Reading nanobody mutations against a Bacteroidota MORN repeat variant

A methionine on an exposed strand is the landmark of this site on the target, a MORN repeat variant from Bacteroidota. Leucine and isoleucine side chains join it in a hydrophobic patch, bordered by polar residues.

Target sequence: MKSPILLIASLVLFITGCSSNTTKEFIAGTYVSEDSSNYSMASDTLEIEESTDNNYFIHRKTGFRLIRNGKKGKRQYETEEWKALYDTSTKSLMEISKGKIITFYPKENKLAVGKREYKKIN

Starting nanobody: QWQLVESGGGLVQAGGSLRLSCTASGFTGTIPYMGWYRQTAGNEREWVAFIASDDTELYADSVKGRFTISRDNAKNTVYLQMNSLKPEDTAVYYCAAKGKSSQGFSWGQGTPVTVSS

Backbone model:
Amino acid sequence: MKSPILLIASLVLFITGCSSNTTKEFIAGTYVSEDSSNYSMASDTLEIEESTDNNYFIHRKTGFRLIRNGKKGKRQYETEEWKALYDTSTKSLMEISKGKIITFYPKENKLAVGKREYKKIN
Amino acid sequence: QWQLVESGGGLVQAGGSLRLSCTASGFTGTIPYMGWYRQTAGNEREWVAFIASDDTELYADSVKGRFTISRDNAKNTVYLQMNSLKPEDTAVYYCAAKGKSSQGFSWGQGTPVTVSS
């Protein structure tokens, strides 16, 4: 027999050894960035979903808490919705409202928006 | 930065059409993103349409179905065909171009469009 475990293990090994080689296959997913300082802790999540024809919706959720006298303050949240257009020649997205360029690094499992890097979590 | 030169603006009656064009110079390859913004006095520039180098298009909701963006990559020229124009389309229209790692948009000088009722 076959145990389903053996088939799952073989499939998992194949999947883990075959990361996306094209930027477009990598784009959709959830990306997280976290940062902290003496004065704040911040998290930033981008959930990217493909709309039709190389258009993307990006759901951004930012959370932070202020740090005063070494104590964590109340967590606060903001949400944003971005529209973005993919360019095949540069393999990047441009967020339309502000012209932010989103660059993908599939082999490093991350993206960057300007200087801020986000790691893909799924 | 690239130099962007717009043309095609003018005065037109509501329901009419205009075709804007914008040519970029000072660049030796295909510009990744080209598009159009518009601005009325005292307000921020408003996005209208963008087109990627493979002709993938994206439009603001206020113009979808009435405006068509296109490009000629050999000439680094972007076009905006504006049909069924309304008085609220009155603005100065700016060409915009953006590369992958540029710090901001390159802008043209603007071409005024006035739509009268």

All structures and changes in binding described here come from computation, with nothing measured at the bench. Numbering is sequential along each chain and follows no antibody scheme.

That methionine is Met94, and its hydrophobic neighbours on the target are Leu85, Ile96 and Ile101. The polar border includes target Asn54, Asn55 and the stretch from Asp87 to Thr90. The nanobody meets this surface with all three CDRs and with framework residues Tyr37 and Trp47. Each mutant is built from, and compared with, the best nanobody so far, called the incumbent.

1. F50T/D54R changes two CDR2 residues: Phe50, which lies against target Met94 and Ile96, and Asp54, which hydrogen bonds to target Thr88. Predicted affinity falls sharply, and the starting design remains the incumbent. No reliable bound structure emerges. Lost hydrophobic cover and a disrupted hydrogen bond are both plausible causes, which this pair cannot separate.

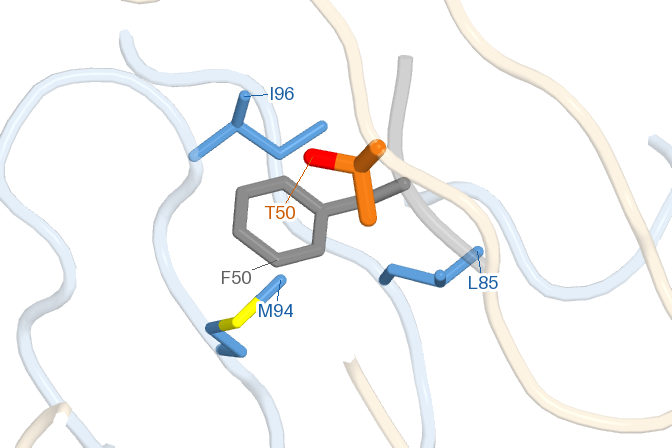
F50T beside target Leu85, Met94 and Ile96, with the old side chain gray, the new one orange and target residues blue. Each close-up shows one of several predicted models, with close polar atoms joined by dashes; the description keeps to bonds found in a majority of the models.

2. Y33A acts on CDR1, where Tyr33 rests against target Leu85, Asp87 and Met94 and hydrogen bonds to the backbone of target Leu85, Ser92 and Met94. The mutant underperforms badly in silico. Its placement is uncertain, but a methyl group presumably leaves most of the ring's space empty.

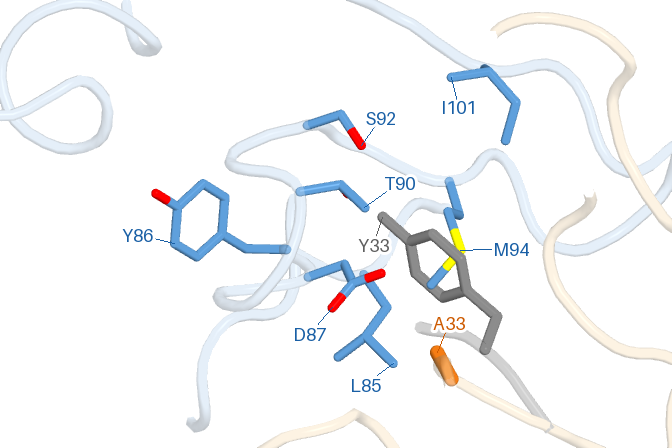
Y33A among target residues including Leu85, Asp87, Ser92 and Met94.

3. Y33S/S53R replaces the same tyrosine along with CDR2 Ser53, which hydrogen bonds to target Asp87 and Ser89. The modelled interaction gets much weaker, with no dependable pose. Serine cannot cover the hydrophobic patch as a ring does, and arginine may be too long for a close polar contact, even beside an aspartate.

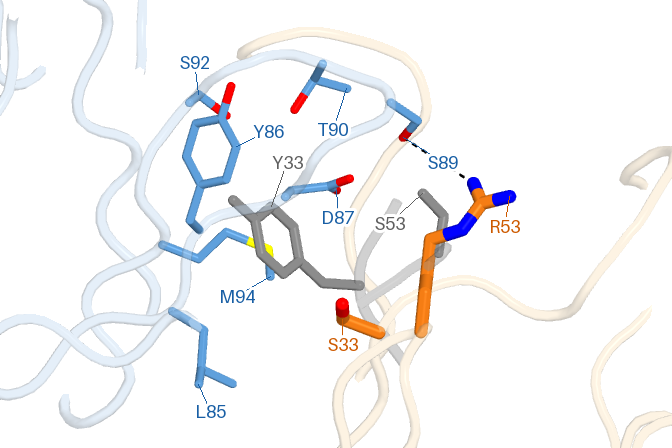
Y33S/S53R with nearby target residues including Leu85, Asp87, Ser89 and Met94.

4. Y33N puts a small amide in place of the ring lying over target Leu85 and Met94. This is predicted to be very harmful. The new contacts cannot be assigned, but an ability to form hydrogen bonds appears insufficient at this position without a broad nonpolar face.

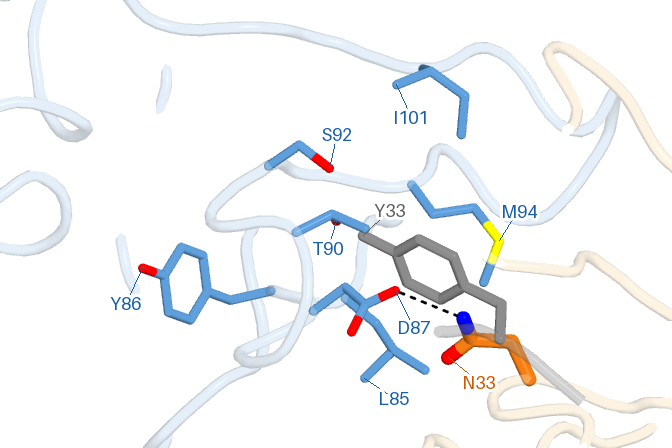
Y33N near target Leu85, Asp87, Met94 and Ile101.

5. E57Q/F105L neutralizes CDR2 Glu57, which only grazes target Asn55, and trims CDR3 Phe105, which leans on target Met94, Lys98 and Gly99. Predicted affinity falls. The complex is too uncertain to show why, and although both mutations are conservative, either one or their combination could be responsible.

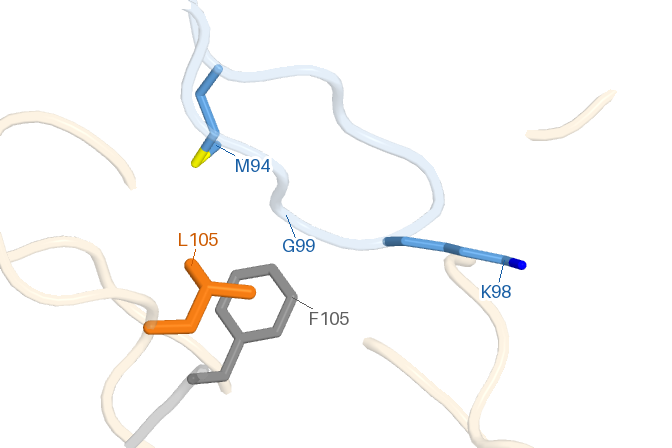
F105L next to target Met94, Lys98 and Gly99.

6. A52H/L58S alters CDR2 at Ala52, tucked against target Leu85 and Asp87, and Leu58, which touches target Asn55, Leu85 and Ile96. The pair is expected to reduce affinity. No clear binding geometry results. Histidine may crowd a space suited to a methyl group, while serine may leave the target's hydrophobic side chains uncovered.

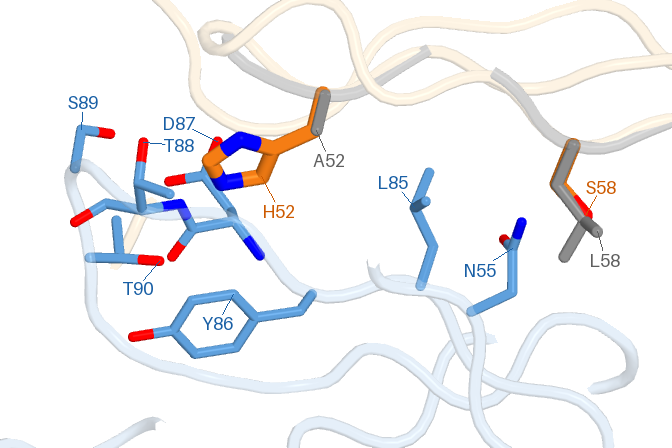
A52H/L58S laid onto the incumbent's pose, near target Asn55, Leu85 and Asp87.

7. F105T puts a small, polar, branched residue where the CDR3 phenylalanine meets target Met94, Lys98 and Gly99. It is predicted to be harmless but offers no gain, so the incumbent stays. Thr105 makes no persistent contact with the target, which suggests that the ring contributes little. In that light, simple loss of the ring is an unlikely explanation for mutant 5.

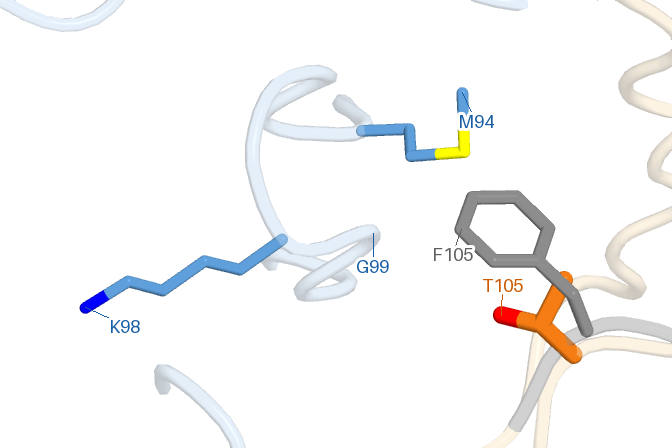
F105T alongside target Met94, Lys98 and Gly99.

8. Y33S/D54Q exchanges the tyrosine on target Leu85 and Met94 for serine, and the aspartate bonded to target Thr88 for glutamine. Predicted affinity drops steeply, and the nanobody has no well-defined placement. Given the single mutations at position 33, losing the ring could account for this, leaving the effect of Gln54 unknown.

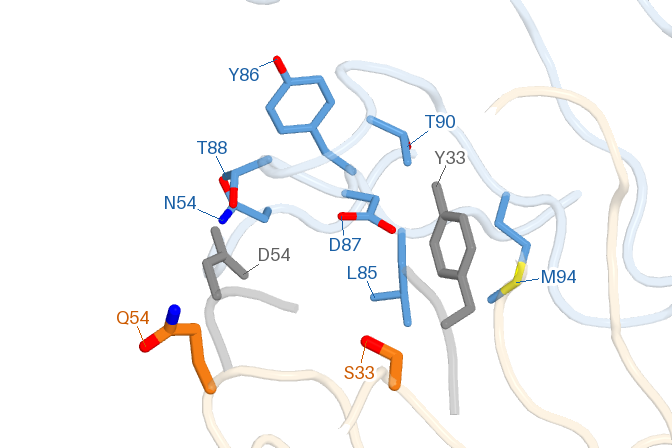
Y33S/D54Q with target residues including Leu85, Asp87, Thr88 and Met94.

9. D54K/K98E reverses two charges, at Asp54, the partner of target Thr88, and at CDR3 Lys98, which lies along target Met94, Gly99 and Ile101. The mutant underperforms by a wide margin in silico and gives no trustworthy structure. Lysine's long hydrocarbon stem can serve as packing surface, which glutamate may supply poorly, though the change at position 54 could matter as much.

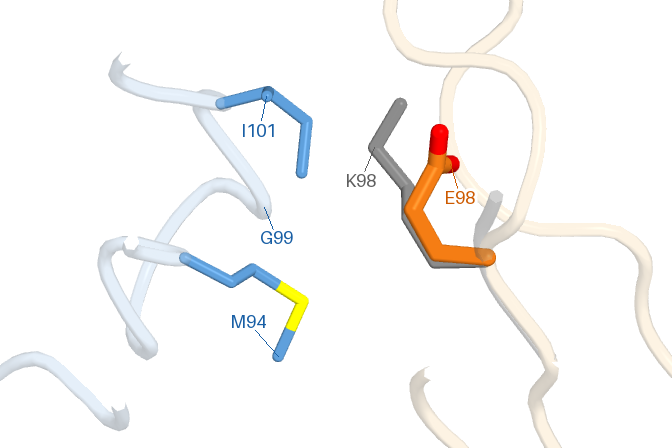
K98E superimposed on the incumbent's pose, beside target Met94, Gly99 and Ile101.

10. P32A/Y33Q changes adjacent CDR1 residues, the proline touching target Thr90 and the tyrosine on the hydrophobic patch. The modelled interaction becomes far weaker, and its geometry is unresolved. Flexible, polar glutamine is probably a poor substitute for a flat ring, and removing proline may also loosen the loop.

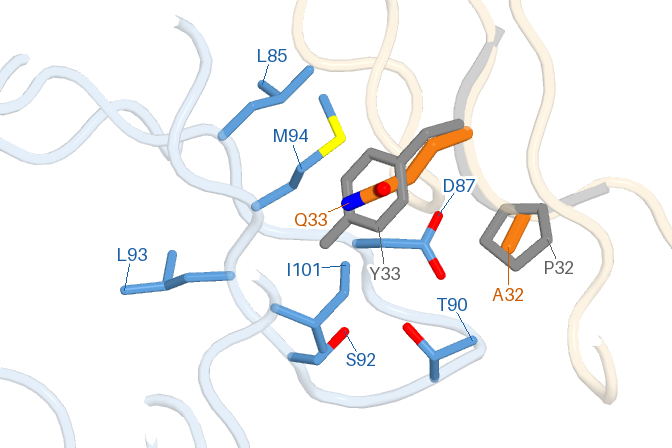
P32A/Y33Q laid onto the incumbent's pose, near target Leu85, Thr90 and Met94.

11. P32H/Y33H places histidine at both of those positions, facing target Thr90 and the patch around target Met94. The combination is expected to reduce affinity greatly. There is no credible pose to inspect. Histidine is aromatic, but it may be too small and polar for position 33, and His32 could carry its own cost.

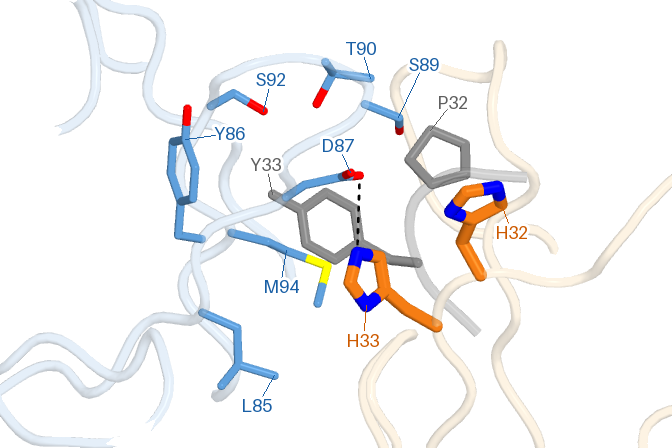
P32H/Y33H among target residues including Leu85, Asp87, Thr90 and Met94.

12. S53N/F105M enlarges the serine bonded to target Asp87 and Ser89 and swaps the ring near target Met94 for a flexible chain. Predicted affinity falls a long way, with the new contacts undetermined. Because position 105 tolerates threonine, suspicion leans toward Asn53 fitting badly at the polar border, although that mutation is not tested alone.

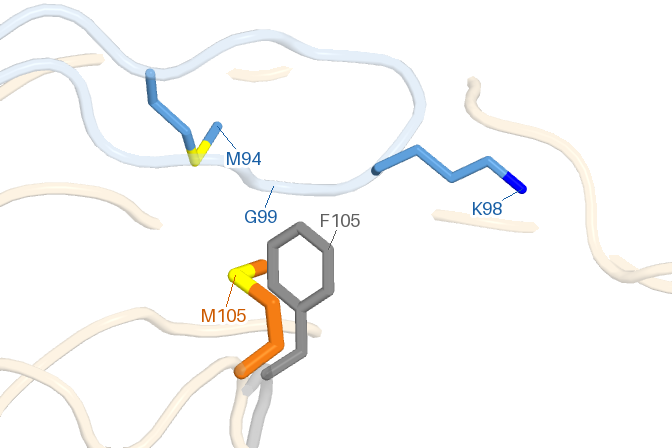
F105M overlaid on the incumbent's pose, with target Met94, Lys98 and Gly99.

13. Y33D introduces a carboxylate where the tyrosine contacts target Leu85, Asp87 and Met94. It is predicted to be severely harmful. No convincing complex forms in the model. Beyond the missing ring, a negative charge is probably unwelcome between hydrophobic side chains and the target's own aspartate.

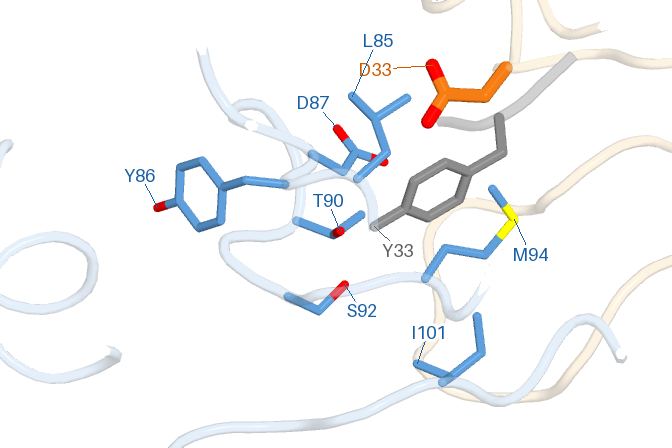
Y33D near target Leu85, Asp87, Ser92 and Met94.

14. F50S changes only the CDR2 phenylalanine that covers target Met94 and Ile96. The modelled interaction weakens drastically, leaving the pose in doubt. This ring seems to provide packing that a small hydroxyl-bearing residue cannot, so F50T could well have been enough to explain mutant 1.

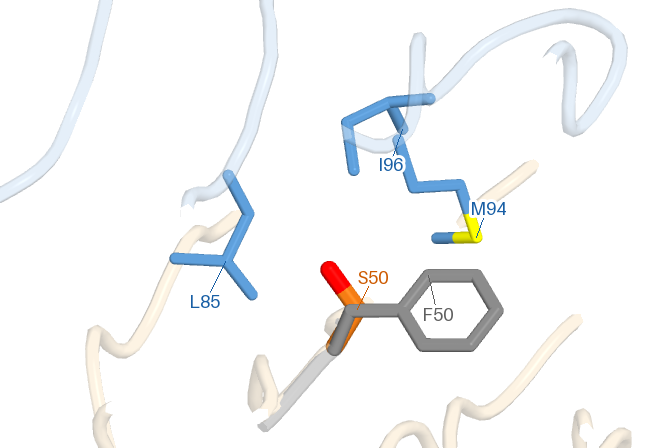
F50S placed on the incumbent's pose, beside target Leu85, Met94 and Ile96.

15. L58I moves the branch point of the CDR2 side chain that touches target Asn55, Leu85 and Ile96. Predicted affinity rises sharply, and this mutant becomes the incumbent. Ile58 touches the same residues, while binder Tyr37 gains a hydrogen bond to the backbone of target Ser97. Branching nearer the main chain may steady the local backbone or improve the fit, but the contacts alone do not explain so large a gain.

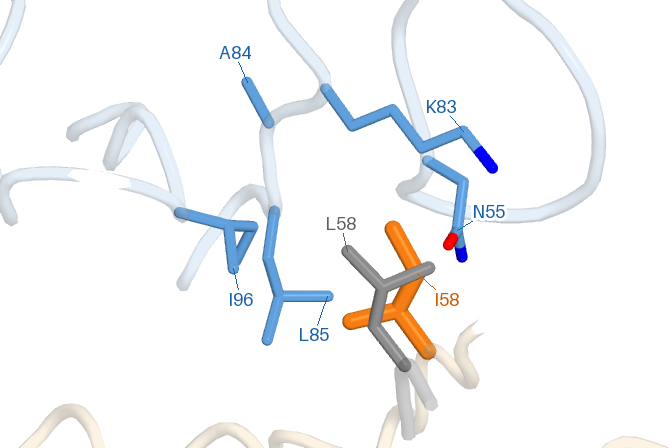
L58I with target Asn55, Lys83, Ala84, Leu85 and Ile96.

16. Y33F/E57T removes the tyrosine's hydroxyl and shortens residue 57. In the incumbent, Tyr33 sits against target Leu85, Asp87, Met94 and Ile101, hydrogen bonding to target Ser92 and nearby backbone, while the backbone of Glu57 bonds to target Asn55. The mutant outperforms the incumbent in silico, and both mutations are carried forward. Phe33 keeps the packing without the hydrogen bonds, Thr57 keeps the backbone bond, and Ile58 now reaches target Lys83. Neither mutation can take sole credit, but the ring looks like the essential part of residue 33.

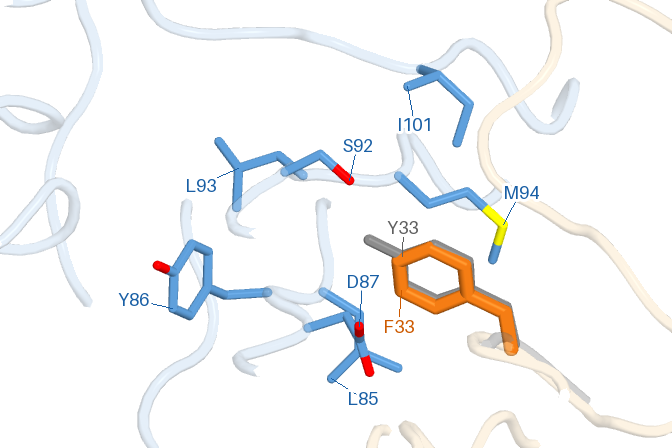
Y33F among target residues including Leu85, Asp87, Ser92, Met94 and Ile101.

17. G99T adds a side chain to the binder's Gly99, a CDR3 residue that just brushes target Ile101. Predicted affinity is essentially unchanged, and the mutation is not kept. Thr99 remains equally marginal. Binder Pro32 picks up contact with target Asp87, while Ile58 loses target Lys83 and Lys100 loses target Thr90. These shifts may be minor or may cancel out.

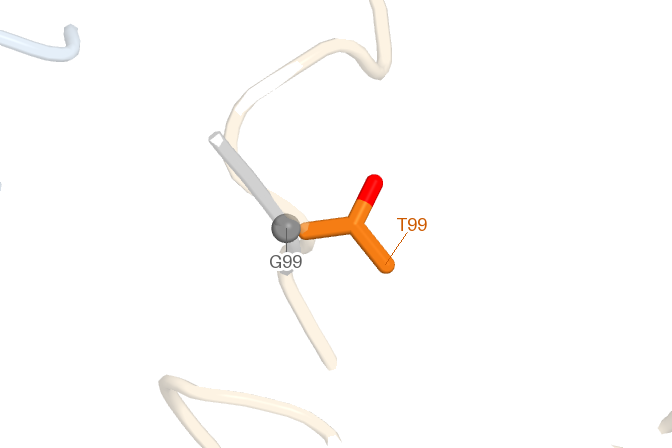
G99T, with no target residue close enough to be drawn.

18. T56S/K100L takes a methyl group from CDR2 Thr56, which touches target Leu85, and puts leucine at CDR3 Lys100, which rests on target Thr90. The pair is predicted to be helpful and joins the incumbent. Ser56 now contacts and hydrogen bonds to target Asn54, and Leu100 stays on target Thr90. The backbone hydrogen bond to target Asp87 passes from binder Ser53 to Asp54, bringing like charges close. Ser53 also loses its bond to target Ser89, and Ile58 its contact with target Lys83. The gain may come from the new polar contact, from an uncharged residue being easier to bury at position 100, or from both.

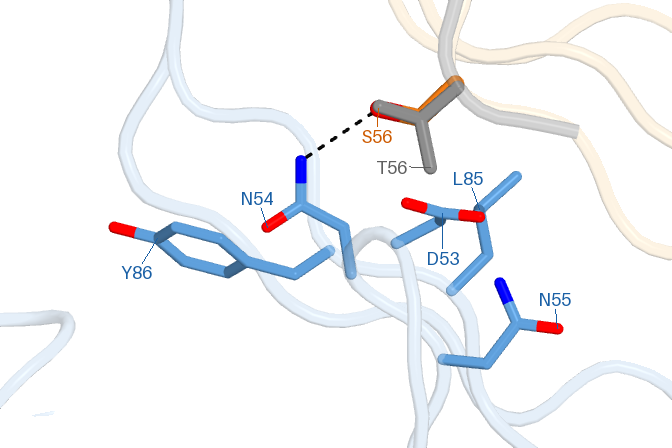
T56S near target Asp53, Asn54, Asn55, Leu85 and Tyr86.

19. F33L/L100F trades residue types between Phe33, which spans target Leu85, Asp87, Met94 and Ile101, and Leu100, which sits on target Thr90. The modelled interaction gets much weaker, so the incumbent stands. Leu33 reaches only target Met94, Phe100 still touches target Thr90, and binder Asp54 loses its contacts with target Asp87. The shrunken footprint at position 33 is the likelier cause, suggesting that hydrophobicity without the ring's breadth is insufficient, though Phe100 may contribute.

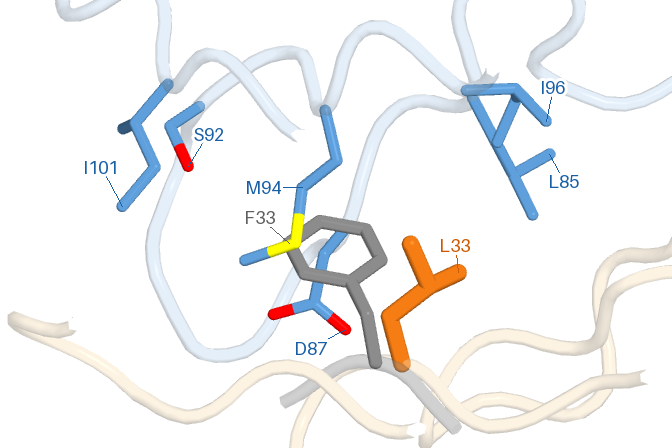
F33L with target Leu85, Asp87, Ser92, Met94, Ile96 and Ile101.

The best design overall is mutant 18, which carries Y33F/T56S/E57T/L58I/K100L. Its interface is confidently modelled, and its predicted affinity is far above that of the starting nanobody.

Final sequence: QWQLVESGGGLVQAGGSLRLSCTASGFTGTIPFMGWYRQTAGNEREWVAFIASDDSTIYADSVKGRFTISRDNAKNTVYLQMNSLKPEDTAVYYCAAKGLSSQGFSWGQGTPVTVSS

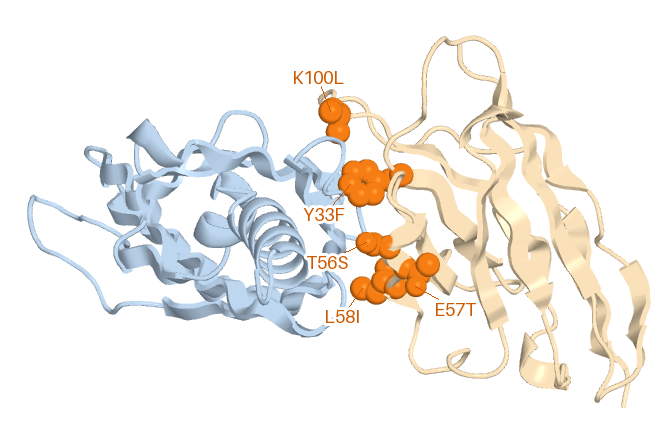
The whole final complex, with the target pale blue, the binder pale orange and the side chains that differ from the start as orange spheres.

For this target, the predictions favor a binder that covers the hydrophobic patch around Met94 with aromatic rings. Binder position 33 does best with phenylalanine or tyrosine, and the hydroxyl appears dispensable. Position 50 favors phenylalanine over target Met94 and Ile96. At position 58, isoleucine against target Leu85 and Ile96 is strongly preferred to leucine, the only predicted gain traceable to a single mutation.

At the polar border, the favored designs use compact CDR2 side chains: Ala52 and Ser53 against target Asp87, Asp54 bonded to target Thr88, and Ser56 and Thr57 beside target Asn54 and Asn55. In CDR3, the best design keeps Lys98 along the hydrophobic patch and places Leu100 on target Thr90. These preferences are less certain because they rest on paired mutations. The framework also takes part in the final model, with Tyr37 bonding to the target backbone, Trp47 lying on target Lys83 and Ile96, and Asp61 forming a salt bridge with target Lys83, though no mutant tests these positions.

The predictions argue most firmly against small or polar replacements for the rings at binder positions 33 and 50. More tentatively, they disfavor leucine at 33, extra bulk at 52 and 53, and charge reversal at 54 and 98. Binder positions 99 and 105 each accept threonine with little predicted effect, so they appear to offer more freedom.